Scientist: The starting design is a 66-residue minibinder against a phosphotyrosine protein phosphatase I domain-containing protein from Micrococcales.

Starting design: MRRPTTPYEEAFFEQNKKMVERGEFGDQLKKLDPKSLRYILRTFLALDPDGVEVIEKVRRELERQR

Target: MSRRSRRSVPPVAVLTVCTGNICRSPLAEQMLRMRLRDDPRFEIGSAGLHAVVGAPMDPDAATQLRAHGGDPAGLIGEQLADEHADAADLILTMTRGQRDEVVRRHPRAARRTFTLAEFAALAGSGDIDRAADPRAVIDQAGRSRSTVRLTEDQDVPDPIDATAEVHAVVASQIVGLVDTIVRTLR

Folding the sequences together gives this model.
Amino acid sequence: MSRRSRRSVPPVAVLTVCTGNICRSPLAEQMLRMRLRDDPRFEIGSAGLHAVVGAPMDPDAATQLRAHGGDPAGLIGEQLADEHADAADLILTMTRGQRDEVVRRHPRAARRTFTLAEFAALAGSGDIDRAADPRAVIDQAGRSRSTVRLTEDQDVPDPIDATAEVHAVVASQIVGLVDTIVRTLR
Amino acid sequence: MRRPTTPYEEAFFEQNKKMVERGEFGDQLKKLDPKSLRYILRTFLALDPDGVEVIEKVRRELERQR
């Protein structure tokens, strides 16, 4: 089998979403890109429900991205639009409220929209066949959604306006969830 | 001393200043929540304090939303 044959299949599009697209979703996006950089099956992006369009990453969040080996240069806020939701094979929000808002705006995306914590929990369960291709894994997760109950403390809180210590805790939470997700998708 | 700005930061400053010049900035600010407005304010004060009209209009919109 040649590399050209595999590249003719469209990449699995993963979209991370938060409110402003300046703290949480760009960090999650970059961590996913870094962990999956050698896997051409994936294309990673991010957007915001109420984005500061064109805005660079928040400086405190950017500090955390750098501390985890990422580069904030070129990350700018993008507003979530129908074309983002339609193109994404997997949408990962930071909170349950954001998940619910994405689904309200884009109901056809409901089965492929999860919080980070929700998808990490589903990916680690016995209900997911890890040998399946990534699209099949996502579909299985959507079918198994009812097997996971989330609590408020599993949401990734908005660190904007918070201390550097809060930013560090939130960043570590995102990195941990991303690492779990990547182990399942890879 | 203020650190050098990136091309992306410069583009962001220019974008907002052009919206002010075109009379479009007020409508754009009304779409944003207070945390996002404070982000714009802090960023301009720290990195482009000569953007006086942007700063003034963001402060005004924050007051209106109170």

How does the binder sit?

Colleague: Mostly against target loops. Its first helix lies along target V52 to P56 and reaches G74 and I76. Its third helix also meets the V52 stretch, along with target I22, I160 and the acidic D58 and D161. All structures and outcomes here are computed, not measured, each effect coming from a comparison of predicted interfaces.

Scientist: Take that as the template, our best design so far. Binder R38 forms a salt bridge with target D161. Does R to H at position 38 strengthen or weaken the complex?

Colleague: It is predicted to weaken it, so R38 stays. No reliable pose emerges, but histidine, shorter and mostly uncharged, probably cannot maintain the bridge.

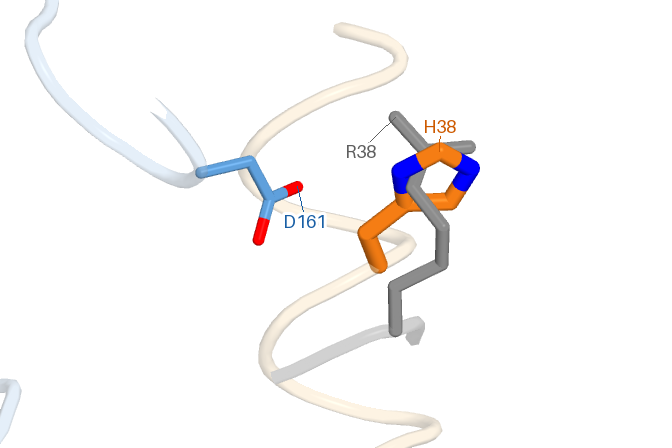
R to H at position 38 near target D161, with the old side chain gray, the new one orange and target residues blue. These views use one predicted model apiece and draw its polar contacts as dashes; the discussion ignores those that don't recur across predictions.

Scientist: One helical turn along, binder R42 pairs with target D58 and D161. Does binding rise after R to M at position 42?

Colleague: No, predicted binding falls, and the template stands. The mutant's placement is uncertain, though losing a positive charge between two acids is a plausible cost.

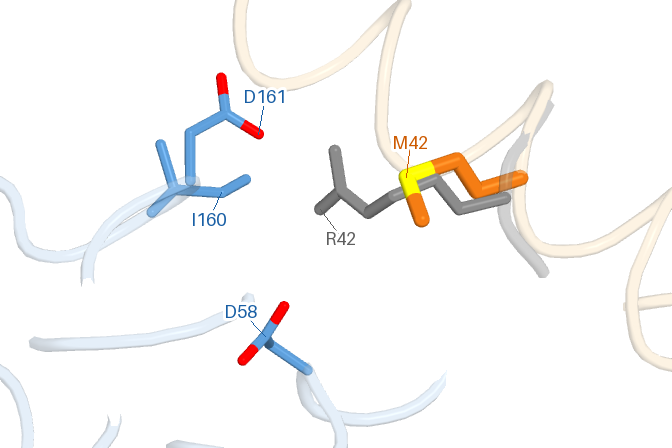
R to M at position 42, overlaid on the template's pose, with target D58, I160 and D161.

Scientist: Binder Q28, in the second helix, has no consistent target contact. Does Q to Y at position 28 make a weaker binder?

Colleague: No, a stronger one in the prediction, and it becomes the template. Y28 rests against target V53 and hydrogen bonds to its backbone, so the longer aromatic side chain apparently spans a gap. Several other contacts rearrange too.

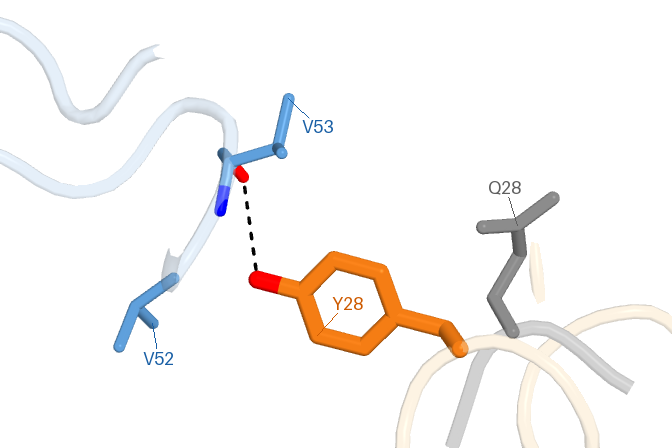
Q to Y at position 28, with target V52 and V53.

Scientist: Binder Q15, in the first helix, also hydrogen bonds to the backbone of target V53. Is Q to L at position 15 neutral for binding?

Colleague: No, it's predicted to be detrimental, so this template keeps Q15. There is no dependable pose to inspect. Leucine's side chain cannot make that bond, which may matter in this setting.

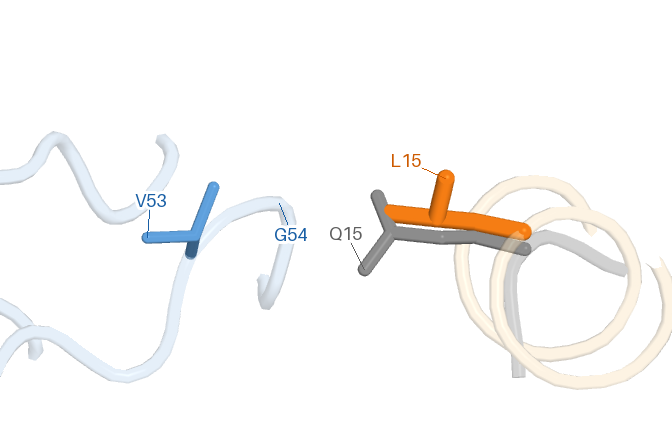
Q to L at position 15, with target V53 and G54.

Scientist: Binder K35, in the third helix, lies against target I160. Would K to N at position 35 be worth keeping?

Colleague: No, predicted binding declines sharply, and the mutant cannot be placed with confidence. Asparagine may be too short to reach I160, and it gives up a positive charge near target D158.

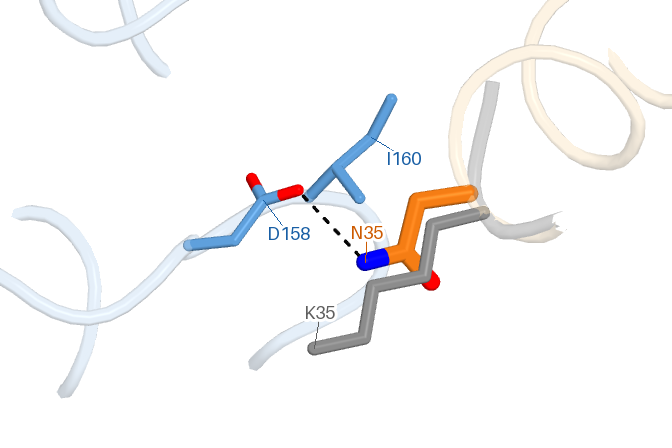
K to N at position 35, with target D158 and I160.

Scientist: Next door, binder S36 only grazes target G20, V52 and I160. What is the expected outcome of S to I at position 36?

Colleague: Probably much diminished binding, so S36 stays. Without a trustworthy pose the reason is a guess, but isoleucine branches close to the backbone and may crowd the target's loops.

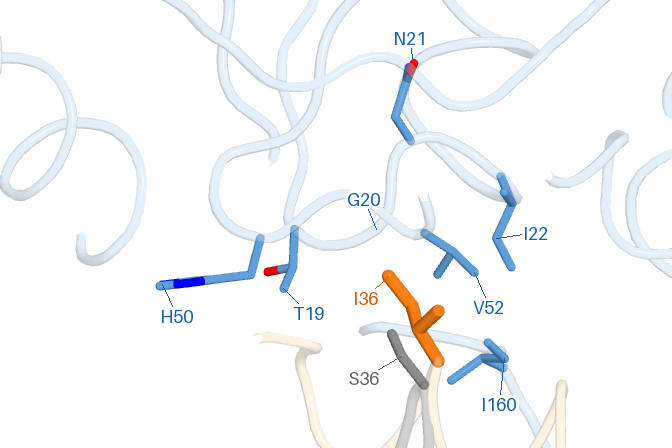
S to I at position 36, overlaid on the template's pose, with target residues including G20, V52 and I160.

Scientist: In the template's first helix, Y8 sits against target P56, A73 and G74. Does Y to P at position 8 strengthen or weaken the complex?

Colleague: It strengthens the modelled complex and is carried forward. P8 makes no lasting target contact. Binder F12 and Y39 gain packing against target V52, Q15 trades its hydrogen bond for packing, and binder L32 and D33 lose contacts. Removing the ring may let the helix settle differently, and proline is often tolerated near a helix's start.

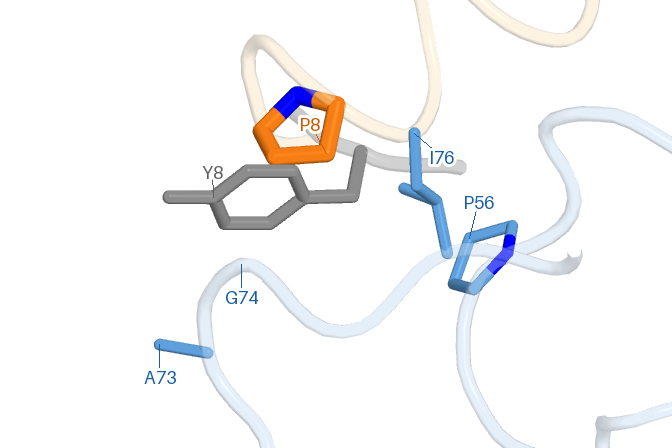
Y to P at position 8, with target P56, A73, G74 and I76.

Scientist: Binder R38 still bridges to target D161. On this template, does binding rise after R to H at position 38?

Colleague: No, it is predicted to fall steeply, again with no clear pose, and R38 remains. Losses on two templates suggest that arginine's reach and charge matter here.

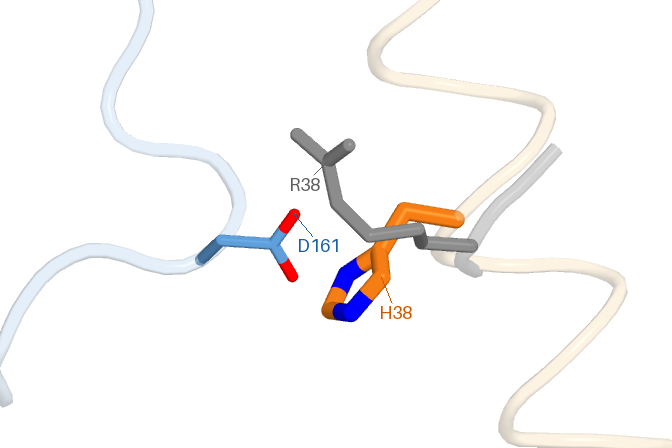
R to H at position 38, with target D161.

Scientist: Binder P8 has no regular partner on the target. Does P to E at position 8 make a weaker binder?

Colleague: No, a stronger one is predicted, and it is the new template. E8 hydrogen bonds to the backbone of target G74 and lies against G74 and I76. A flexible polar side chain seems to suit this exposed backbone.

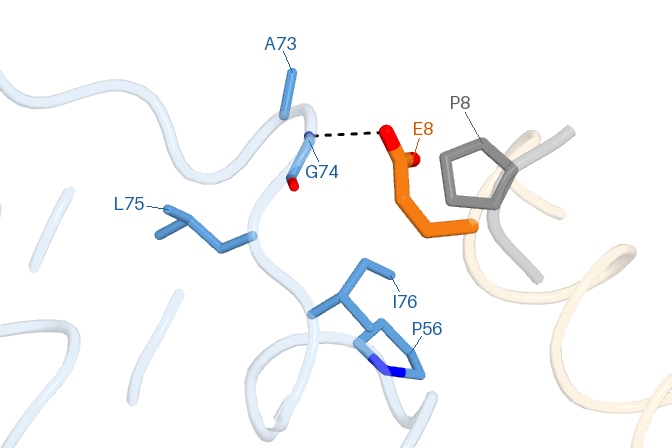
P to E at position 8, with target P56 and A73 to I76.

Scientist: Binder K35 touches target I160. Binder Y39 nestles among target I22, V52, A55, D58 and I160 and hydrogen bonds to the backbone of P56. Is K to R at position 35, together with Y to M at position 39, neutral?

Colleague: No, the pair is predicted to be highly detrimental and is dropped. R35 touches target T19 and I160 and bridges to D158, but approaches the positive R24. M39 keeps much of the packing without the hydrogen bond. The binder shifts, costing F12 some packing and Y28 its hydrogen bond. Losing tyrosine's anchor could explain this, though neither mutation is tested alone.

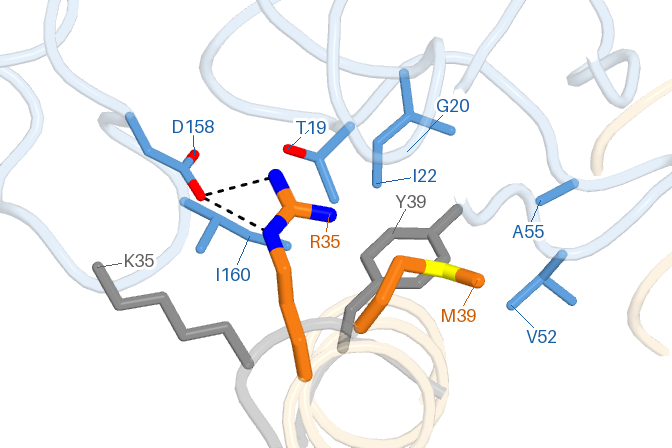
K to R at position 35 and Y to M at position 39, with target residues including I22, V52, D158 and I160.

Scientist: Binder E8 bonds to target G74 and touches I76. Would E to L at position 8 be worth adopting?

Colleague: No, computed binding declines greatly, so E8 stays. L8 contacts target P56, A73, G74 and I76, while binder F12 and Y39 lose their hold on target V52. As with tyrosine, hydrophobic bulk here may come at the expense of the central packing.

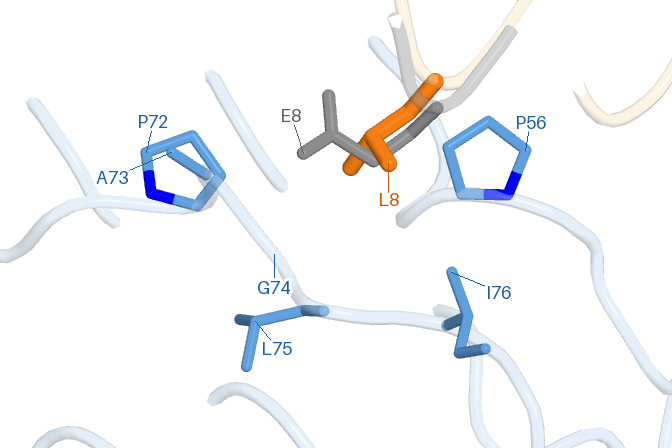
E to L at position 8, with target P56 and P72 to I76.

Scientist: Binder F12, in the first helix, covers target V52, G54, A55 and P56. What should we expect from F to K at position 12?

Colleague: Probably far weaker binding, so the template is unchanged. The prediction gives no convincing pose. A charged, flexible lysine is presumably a poor substitute for a flat ring on this largely nonpolar patch.

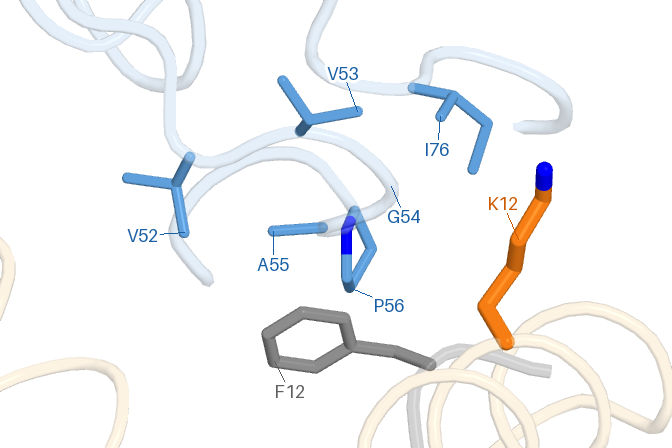
F to K at position 12, overlaid on the template's pose, with target V52 to P56 and I76.

Scientist: In the current template, binder Q15 again shows its hydrogen bond to the backbone of target V53. Does Q to L at position 15 strengthen or weaken this complex?

Colleague: Here it is predicted to strengthen it, and L15 joins the template. Leucine makes nonpolar contact with target V53. The same mutation loses when position 8 is tyrosine and wins when it is glutamate, so its value may depend on how the first helix is seated.

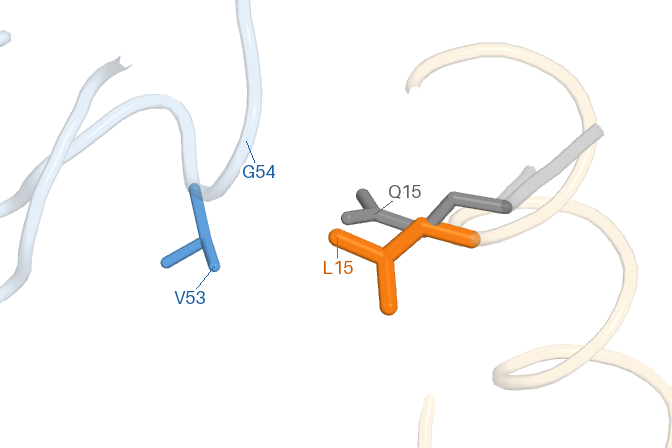
Q to L at position 15, with target V53 and G54.

Scientist: Binder F12 still lies over target V52, G54, A55 and P56. Does binding rise after F to G at position 12?

Colleague: No, predicted binding drops heavily, with no settled pose, and F12 is retained. Glycine removes the side chain and can loosen a helix. Together with the lysine mutant, this points to a need for the ring's broad surface.

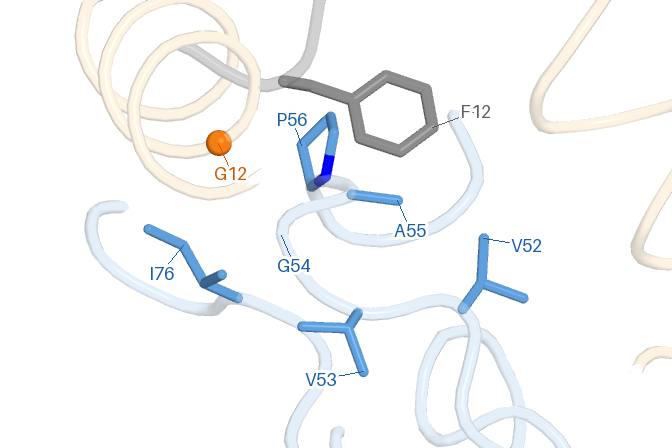
F to G at position 12, with target V52 to P56 and I76.

Scientist: Binder D33, in a loop, sits near the similarly charged target D158, and binder S36 just brushes target V52. Do D to E at position 33 and S to H at position 36 together make a weaker binder?

Colleague: No, a stronger one by prediction, and both enter the template. E33 skims target T19, H36 fits against T19, G20 and V52, and binder K35 gains a salt bridge to target D158, although it nears target R24. Better filling and relieved repulsion may both contribute, but the credit cannot be divided.

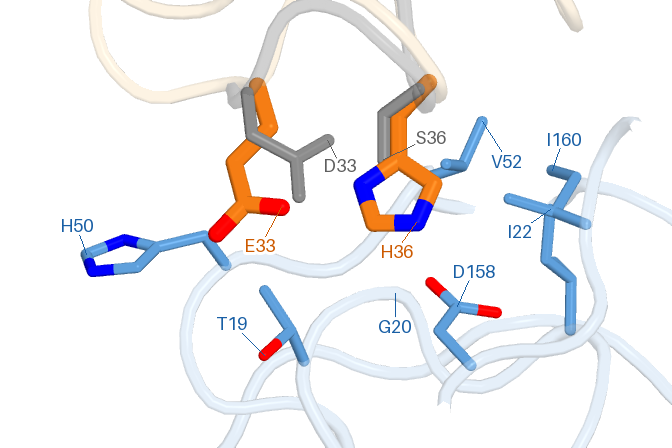
D to E at position 33 and S to H at position 36, with target residues including T19, G20, V52 and D158.

Scientist: Starting from those contacts of E33 and H36, is E to R at position 33 plus H to R at position 36 a neutral change?

Colleague: No, it's predicted to be very detrimental, and neither is kept. R33 pairs with target E101. R36 touches target T19 and V52 and pairs with D158, but lies close to the positive R24, while binder K35 loses its own bridge to D158. Crowded positive charges may outweigh the new salt bridges, though either mutation could be responsible.

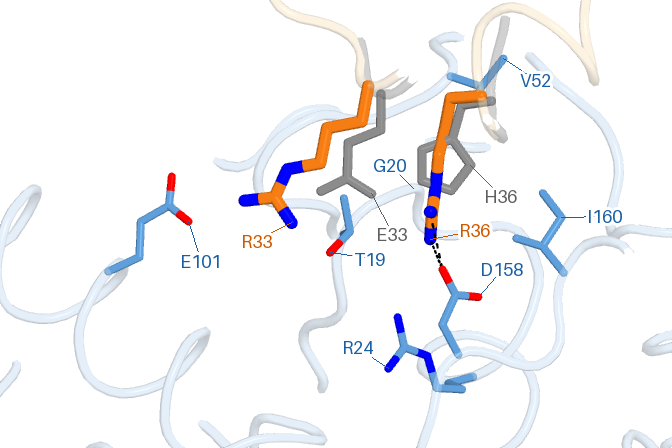
E to R at position 33 and H to R at position 36, with target residues including R24, E101 and D158.

Scientist: Which design comes out best overall?

Colleague: The one that carries E8, L15, Y28, E33 and H36. It is predicted to bind far better than the start, and its interface is modelled with confidence.

Final design: MRRPTTPEEEAFFELNKKMVERGEFGDYLKKLEPKHLRYILRTFLALDPDGVEVIEKVRRELERQR

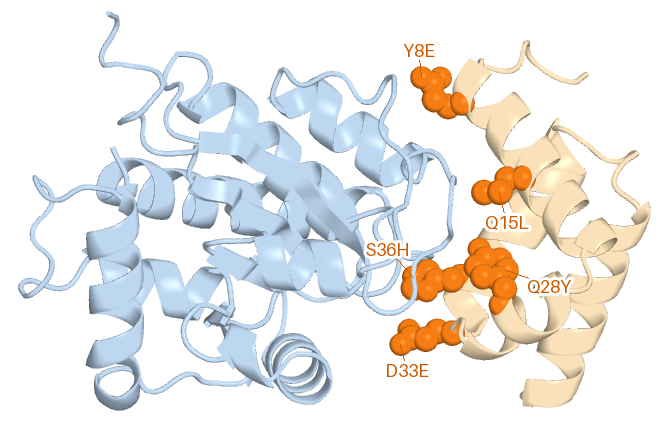
The whole final complex, with the target pale blue, the binder pale orange and side chains that differ from the start as orange spheres.

Scientist: So what does this target want from a binder?

Colleague: The predictions favor covering the target's V52 to P56 loop with aromatic and nonpolar side chains: binder F12, Y28, Y39 and I40, plus L15 when E8 is present. Both tyrosines also hydrogen bond to that loop's backbone. They favor long, positive side chains facing the target's acids, with binder K35 at D158 and binder R38 and R42 at D161. At binder position 8, glutamate bonding to the target backbone does best, and H36 is favored in combination with E33.

They disfavor removing the ring at binder position 12, giving up the charge at 35, 38 or 42, and placing tyrosine or leucine at 8 or isoleucine at 36. They also disfavor R35 combined with M39, and paired arginines at 33 and 36. In these predictions, a new contact can be a poor trade when established ones are lost with it.